Researcher: The target is a DUF1433 domain-containing protein from Bacillus, possibly a single domain of it: MKLEFDKNERVKNKEQTLVIEAKNHMEQYIKEGYQSIEQIDFSREYNIDPTGGVEVSGYLNNDRNKKFSGIYDPTNKKIGVAVVDAEEK

The starting design is a 90-residue minibinder: MSVEEFLNLLREFAENLKGKRARVETPEGEAEVTQVMVMPVGDRVRIAAKVNGREEEIEVPVEEYAEKLEEYKGSILMVMAELLIKIILQ

Folding the sequences together gives this model.
């Protein structure tokens, strides 16, 4: 029986799915709301808070000084908070 | 995490927000936060913010929110998100 392996695989897959969902929503949010976005690079680090919110961050346009961060709300499928170092549209 | 480290992280967030804005989704809609100031007052901290062009502020216990920062694994963005939502909804 592979219950412990199967349970661990399901937890890992769900977390990875959630992080991918967060990154996709964050990318869409930035591209829709900000000017001159040619490239979005996500940092490998992420954080999931006790309420399930997913924090993602990274850099814009291959420029380490142009940072972004945000918190994805998976319950409402929305970016709950965002700070983006770019001009708004 | 010490109170002083927590206060320094709040000040760094406020400094890094200059020239930018935070967009915050709330049950009442999306709000724009363009300025944040952090003012320690004894065992409390006063957080002032410009929300949709209007100046708002709250005052919260410093130790309570330093503990929240540990709960959020050191994410100042998560702590600030909570504080900003409180300011917007008050």
């Amino acid at each position: 029986m592979k219950l412990e392996f199967d349970k661990n695989e399901r937890v890992k897959n769900k977390e990875q799915t959630l992080v991918i969902e967060a990154k996709n929503h964050m990318e869409q949010y930035i591209k829709e709301g900000y000017q001159s976005i040619e490239q979005i690079d996500f940092s490998r680090e992420y954080n999931i808070d006790p309420t399930g919110g997913v924090e993602v961050s990274g850099y814009l346009n291959n420029d380490r000084n142009k940072k972004f961060s945000g918190i994805y709300d998976p319950t409402n499928k929305k970016i709950g908070v965002a700070v983006v170092d770019a001009e708004e549209k | 995490m010490s109170v002083e480290e927590f206060l320094n992280l709040l000040r760094e967030f406020a400094e890094n927000l200059k020239g930018k804005r935070a967009r915050v989704e709330t049950p009442e809609g999306e709000a724009e936060v363009t300025q944040v100031m952090v003012m320690p007052v004894g065992d409390r901290v006063r957080i002032a913010a410009k929300v949709n062009g209007r100046e708002e502020e709250i005052e919260v216990p410093v130790e309570e929110y330093a503990e929240k920062l540990e709960e959020y694994k050191g994410s100042i963005l998560m702590v600030m998100a909570e504080l900003l939502i409180k300011i917007i909804l008050q």

Where do they meet?

Modeller: Mostly along the target's strands. The binder's first strand pairs with target Gly80 and Ala82 through backbone hydrogen bonds. Binder Leu77 and Met78, on the third helix, lie against the sheet around target Glu55 and Ile71, while binder Lys20, Arg21 and Arg23 form salt bridges with target Asp85 and Glu88. All structures and outcomes here are computed predictions, not measurements. Each design edits the template, meaning the best binder so far.

Researcher: Tell me if p.Glu25Arg + p.Val41Glu compromises binding.

Modeller: It doesn't; it is predicted to strengthen it, and this becomes the template. Binder position 25, on the pairing strand, keeps its backbone bond to target Gly80 but trades a salt bridge with target Lys78 for a like-charge pairing. Binder Glu32 no longer sits near target Glu88, perhaps easing repulsion. Position 41 makes no steady contact. The contacts don't clearly explain the gain, and neither edit can claim it alone.

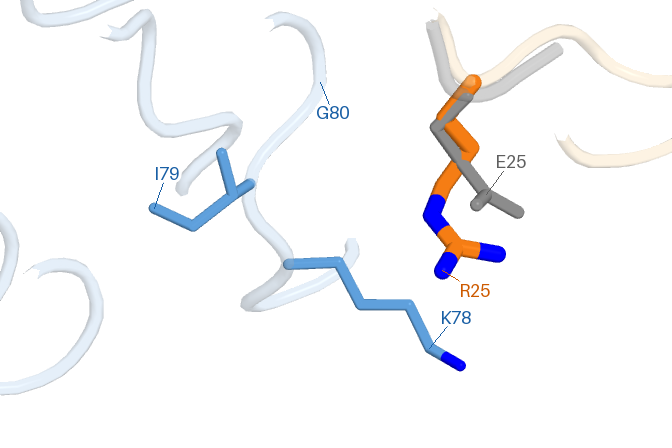
The p.Glu25Arg edit beside target Lys78, Ile79 and Gly80, with the old side chain gray, the new one orange and target residues blue. Here and below, any dashes link polar atoms that lie close in one sampled model; the text counts only contacts that most of the models share.

Researcher: What is your verdict on p.Glu30Asp + p.Leu77Lys: help, hindrance or neither?

Modeller: A large predicted hindrance, leaving no reliable binding arrangement. Binder Glu30 only grazes target Tyr29 in the template, but Leu77 nestles against target Glu55, Ser69, Gly70 and Ile71. Burying a charge there is probably costly, though the edits aren't separated.

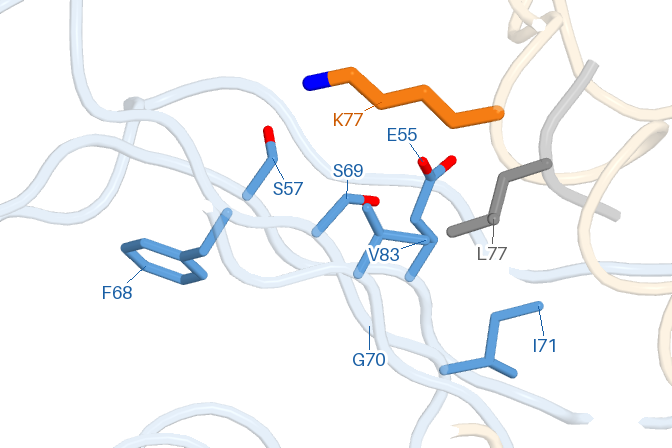
The p.Leu77Lys edit with target Glu55, Ser69, Gly70 and Ile71.

Researcher: Is p.Ala48Met + p.Ile58Leu a gain or a loss?

Modeller: Seemingly a wash for predicted binding. Both positions lie on binder strands and make no steady target contact before or after.

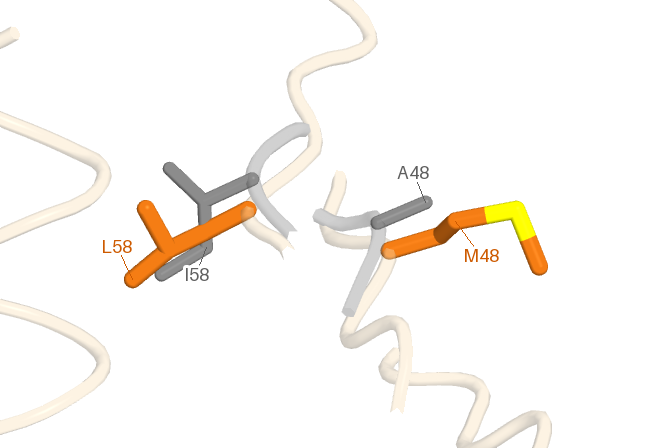
The p.Ala48Met and p.Ile58Leu edits, with no target residue close enough to draw.

Researcher: Tell me if p.Lys20Val + p.Ala22Glu + p.Arg23Phe + p.Ser75Asn compromises binding.

Modeller: Yes, severely in the prediction, and the binder's placement becomes uncertain. The edits remove the charges pairing binder Lys20 with target Asp85 and binder Arg23 with target Glu88. They also put an acid near target Val83 and replace the serine that hydrogen-bonds to target Glu55. Any of these could contribute.

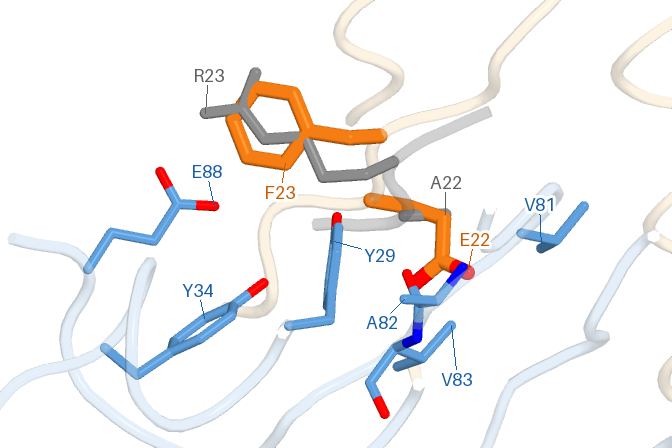
The p.Arg23Phe and p.Ala22Glu edits, laid onto the template's pose, with target Ala82, Val83 and Glu88.

Researcher: Does p.Arg25Lys help, hinder or do neither?

Modeller: It hinders, by the prediction. Lysine keeps arginine's packing against target Lys78 and Gly80, and the backbone bond, while binder Glu32 is again near target Glu88. Positive charge alone evidently isn't enough; arginine's broader end may pack better.

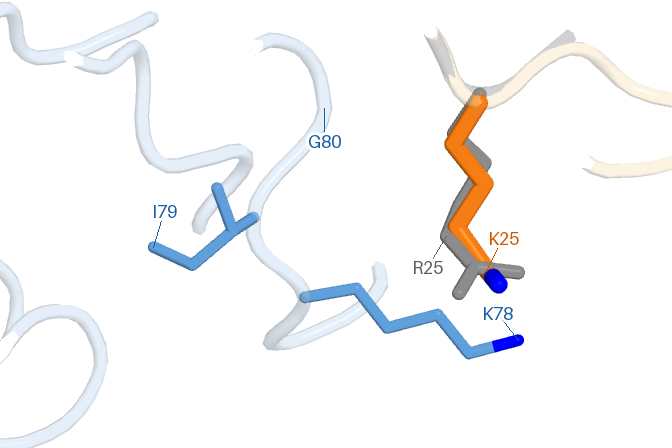
The p.Arg25Lys edit with target Lys78, Ile79 and Gly80.

Researcher: Would you call p.Met78Ile a gain or a loss?

Modeller: A predicted loss. Binder Met78 spreads across target Asn47, Asp49, Glu55 and Ile71, whereas isoleucine reaches only Asp49 and Ile71. A long, flexible side chain seems to cover this surface better than a short, branched one.

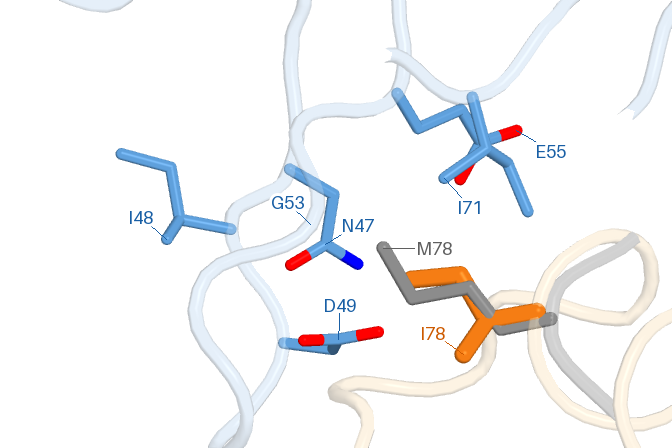
The p.Met78Ile edit with target Asn47, Asp49, Glu55 and Ile71.

Researcher: Does p.Ser75Gln compromise binding?

Modeller: Yes, predicted binding falls sharply. Ser75, in the loop before the binder's third helix, hydrogen-bonds to target Glu55. Glutamine gives that up and rests against target Asn47. Its longer side chain may fit this junction poorly.

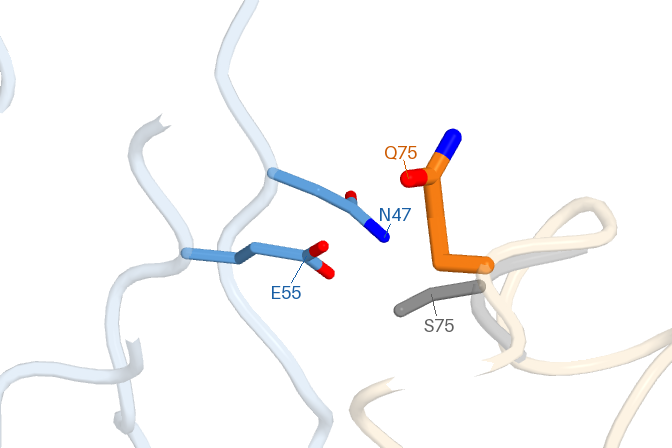
The p.Ser75Gln edit with target Asn47 and Glu55.

Researcher: Your verdict on p.Ala22Leu + p.Arg25Asp + p.Met78Ser + p.Ala81Ser?

Modeller: A predicted hindrance. Binder Asp25 forms a salt bridge with target Lys78, Leu22 gains packing on target Val81 and Val83, and Ser81 still touches target Val81. But binder Ser78 hardly reaches the surface methionine covers, and Arg21 and Val24 lose packing. Those losses may outweigh the new contacts.

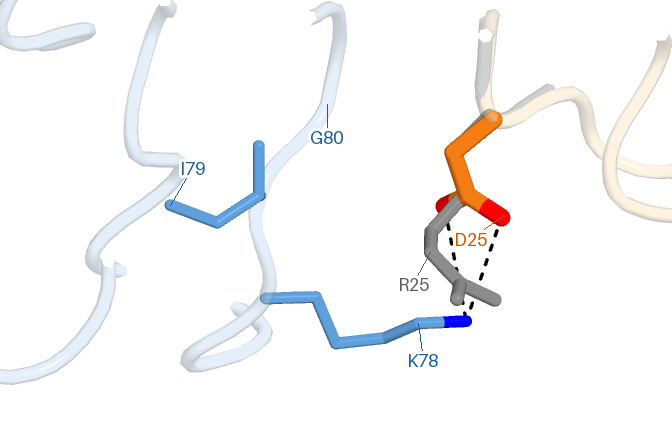
The p.Arg25Asp edit with target Lys78, Ile79 and Gly80.

Researcher: Is p.Tyr72Lys a gain or a loss?

Modeller: A predicted gain, and the new template. On the binder's second helix, Tyr72 packs against target Asp49 and Pro50. Lysine exchanges that packing for a salt bridge with Asp49 and keeps the backbone hydrogen bond to target Asn47. Pairing with that acid plausibly explains the improvement.

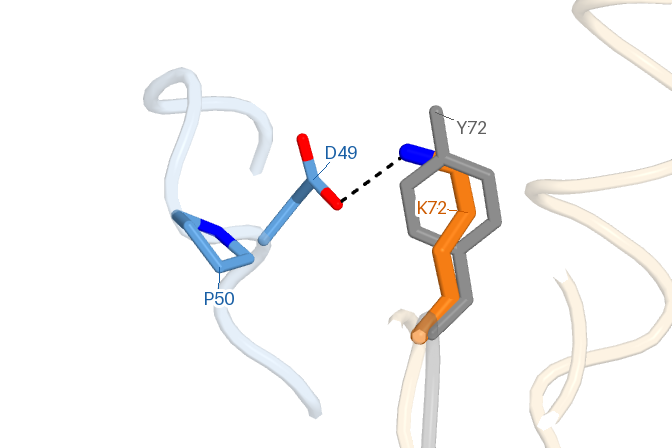
The p.Tyr72Lys edit with target Asp49 and Pro50.

Researcher: Tell me if p.Phe13Tyr + p.Lys20Glu compromises binding.

Modeller: Yes, heavily; the prediction finds no convincing placement. Phe13, on the binder's first helix, packs against target Val83, and tyrosine adds a polar hydroxyl to that greasy contact. Glu20 puts an acid where lysine pairs with target Asp85. Repulsion is a likely cause, but either edit could be responsible.

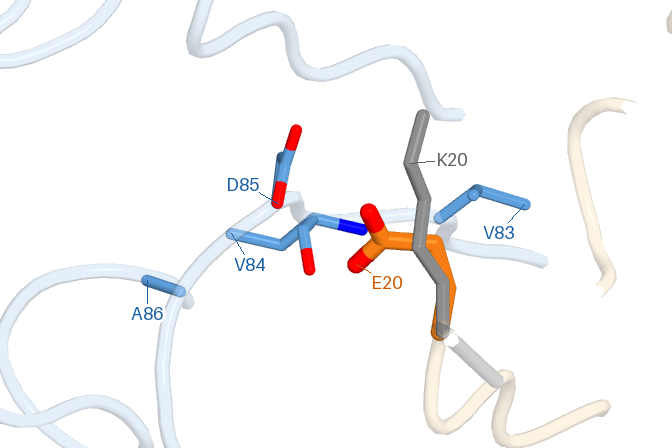
The p.Lys20Glu edit, laid onto the template's pose, with target Val83, Val84 and Asp85.

Researcher: Is p.Phe13Val + p.Lys20Asn + p.Arg25Leu + p.Ser75Lys a help, a hindrance or neither?

Modeller: A large predicted hindrance, with no dependable complex. The binder loses the ring against target Val83, the charge facing target Asp85, the arginine along target Lys78 and the serine bonded to target Glu55. The blame can't be divided.

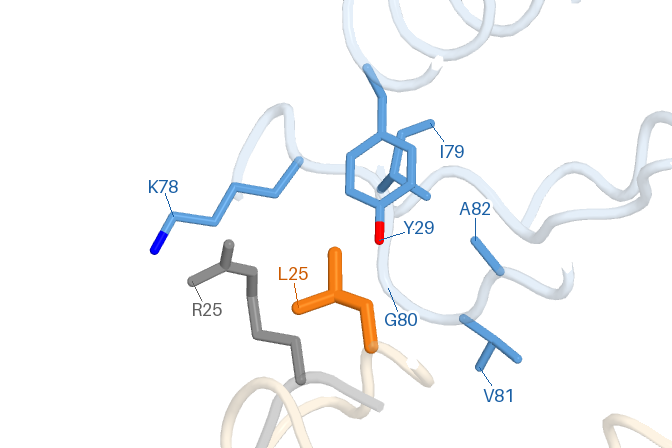
The p.Arg25Leu edit with target Lys78, Ile79 and Gly80.

Researcher: Gain or loss for p.Lys73Gln?

Modeller: Seemingly neither in the prediction, so the template stays. In the binder's loop, Lys73 just brushes target Asn47, while glutamine hydrogen-bonds to the backbone of target Ile48. An added hydrogen bond may bring little when it merely replaces bonds to water.

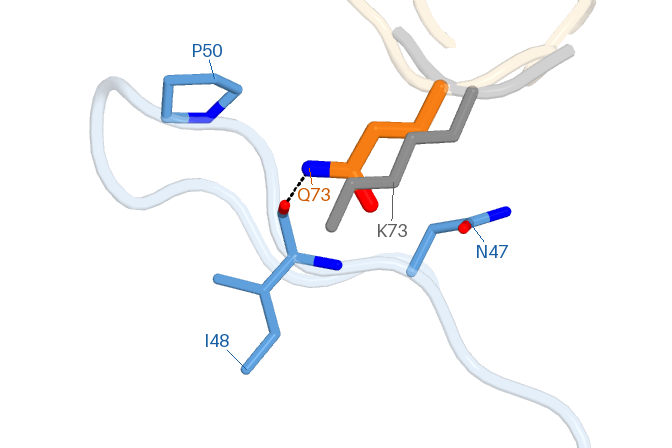
The p.Lys73Gln edit with target Asn47, Ile48 and Pro50.

Researcher: Does p.Glu30Asp + p.Ser75Arg compromise binding?

Modeller: Yes, by a wide predicted margin. Binder Asp30 loses glutamate's faint contact with target Tyr29. Arg75 lies against target Asn47 and Glu55 without serine's hydrogen bond, and binder Lys72 and Met78 both lose hold of Asn47. Arginine may be displacing its neighbours, although position 30 could contribute.

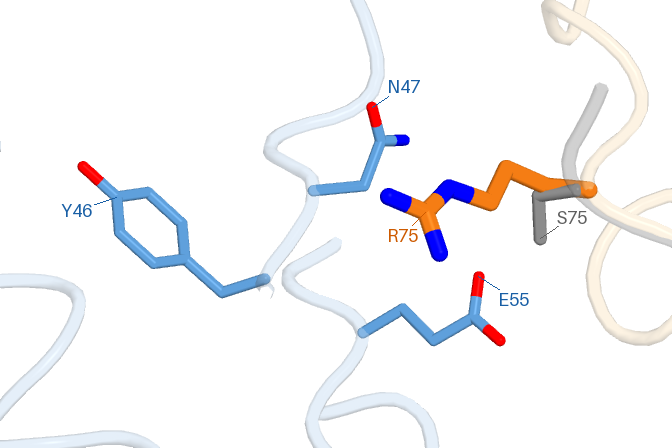
The p.Ser75Arg edit with target Tyr46, Asn47 and Glu55.

Researcher: What is your verdict on p.Lys72His + p.Ser75His?

Modeller: Neither help nor hindrance, as modelled. Binder His72 swaps the salt bridge to target Asp49 for a hydrogen bond and packing. His75 bonds to target Asn47 instead of Glu55, while binder Lys72's backbone bond and Met78's contact to Asn47 disappear. The exchanges may balance, so a larger residue at 75 isn't always harmful.

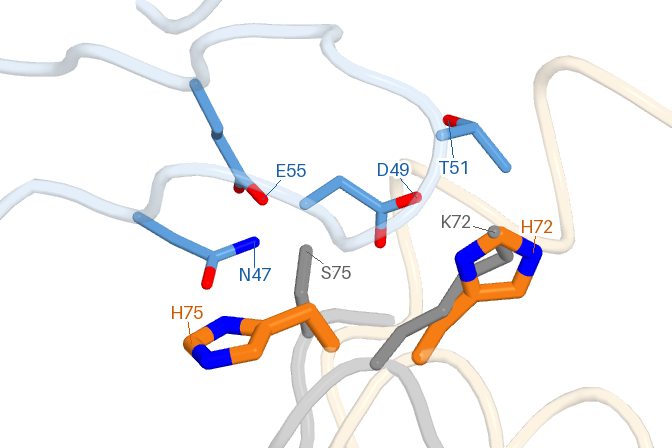
The p.Lys72His and p.Ser75His edits with target Asn47, Asp49 and Glu55.

Researcher: Is p.Ile85Val a gain or a loss?

Modeller: A predicted wash. This position on the binder's third helix has no lasting target contact with either residue, and trimming a methyl group appears tolerated.

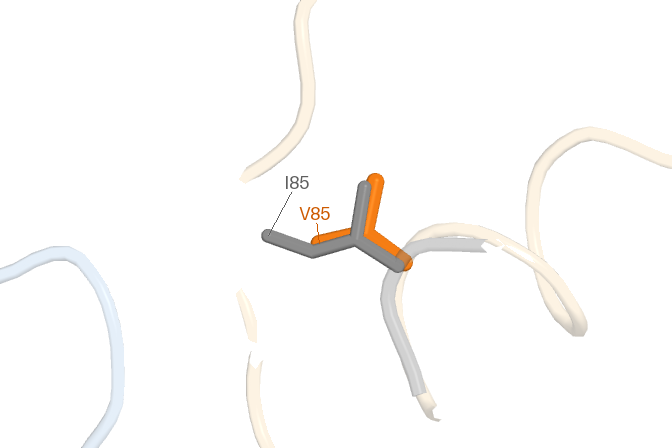
The p.Ile85Val edit, with no target residue near enough to draw.

Researcher: Tell me if p.Arg25Trp compromises binding.

Modeller: No, predicted binding is intact, though no better. Tryptophan keeps the backbone bond to target Gly80 and packs against target Asn76 and Lys78, where arginine covers Lys78 and Gly80. Since lysine does worse, a broad, flat group may matter more than charge here.

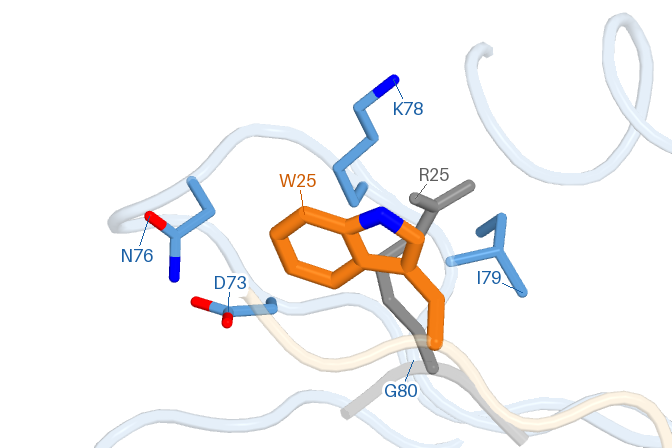
The p.Arg25Trp edit with target Asn76, Lys78 and Gly80.

Researcher: Help, hindrance or neither for p.Lys72Tyr + p.Ala81Arg + p.Glu82Asp + p.Leu84Phe?

Modeller: A predicted help, and it becomes the template. Binder Tyr72 gives up lysine's salt bridge and packs on target Asp49 and Pro50 again. Binder Arg81 now supplies a bridge to Asp49 and lies against target Ile71 and Val81, where alanine touches only Val81. Binder Asp82 makes no steady contact, and Phe84 skims target Val81. Having both ring packing and a charge partner for Asp49 may explain the gain, but no edit is isolated.

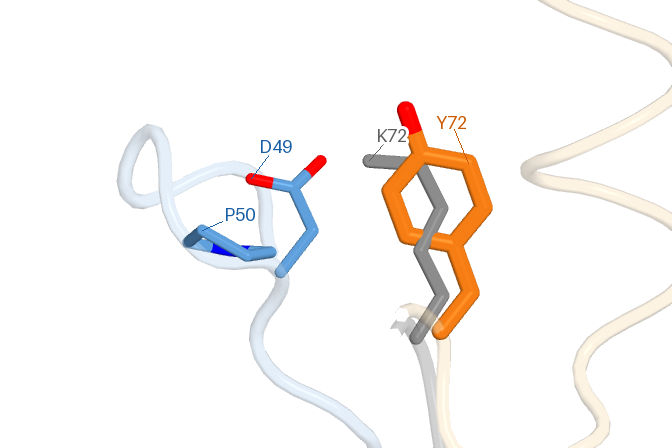
The p.Lys72Tyr edit with target Asp49 and Pro50.

Researcher: Would you call p.Arg21Ser + p.Ser75Gly a gain or a loss?

Modeller: Seemingly neither, in the prediction. Binder Ser21 loses arginine's salt bridge to target Glu88, Gly75 loses the hydrogen bond to target Glu55, and binder Leu77 no longer packs on Glu55. Neither bond appears essential here, perhaps because binder Arg23 also pairs with Glu88 and glycine crowds nothing.

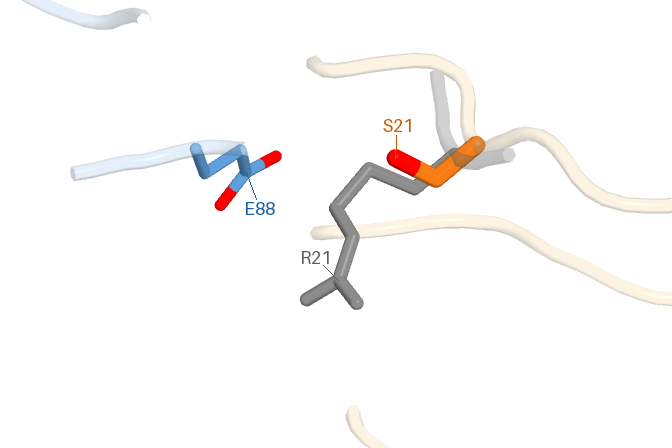
The p.Arg21Ser edit with target Glu88.

Researcher: Which design comes out best overall?

Modeller: The one carrying p.Glu25Arg + p.Val41Glu + p.Ala81Arg + p.Glu82Asp + p.Leu84Phe relative to the start, with Tyr72 restored. Its interface is confidently modelled, and it is predicted to bind far better than the starting design. Its sequence is: MSVEEFLNLLREFAENLKGKRARVRTPEGEAEVTQVMVMPEGDRVRIAAKVNGREEEIEVPVEEYAEKLEEYKGSILMVMRDLFIKIILQ

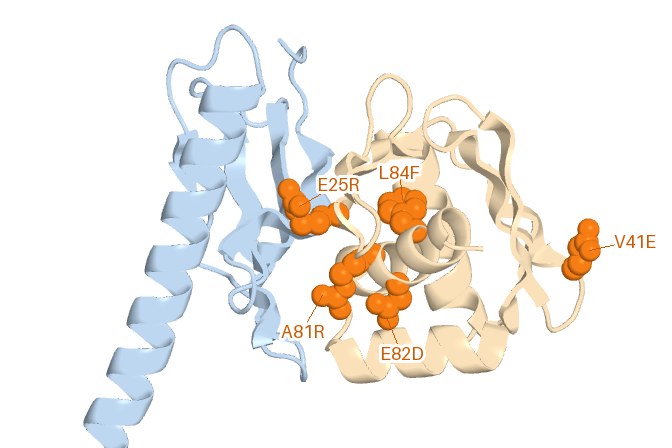
The whole final complex, with the target pale blue, the binder pale orange and side chains that differ from the start as orange spheres.

Researcher: What does this target want from a binder?

Modeller: The predictions favor a strand paired with target Gly80 and Ala82, carrying a broad side chain at binder position 25: arginine or tryptophan rather than lysine. Beside it, they favor hydrophobic packing on the target's sheet, with binder Leu77 over target Gly70 and Ile71, long Met78 reaching toward target Asn47, and Phe13 and Leu17 by target Val83.

They also favor a positive partner for target Asp49, from binder Lys72 or, in the best design, Arg81 alongside Tyr72. Binder Lys20 and Arg23 are worth keeping opposite target Asp85 and Glu88, though the evidence comes only from combined edits; Arg21 seems more dispensable. Binder position 75 looks safest small, although histidine is tolerated alongside His72.

They argue against glutamine at binder position 75 and a shorter side chain at 78. Less certainly, because other edits accompany them, they disfavor arginine or lysine at 75, a charge at 77 and losing the positive charge at 20.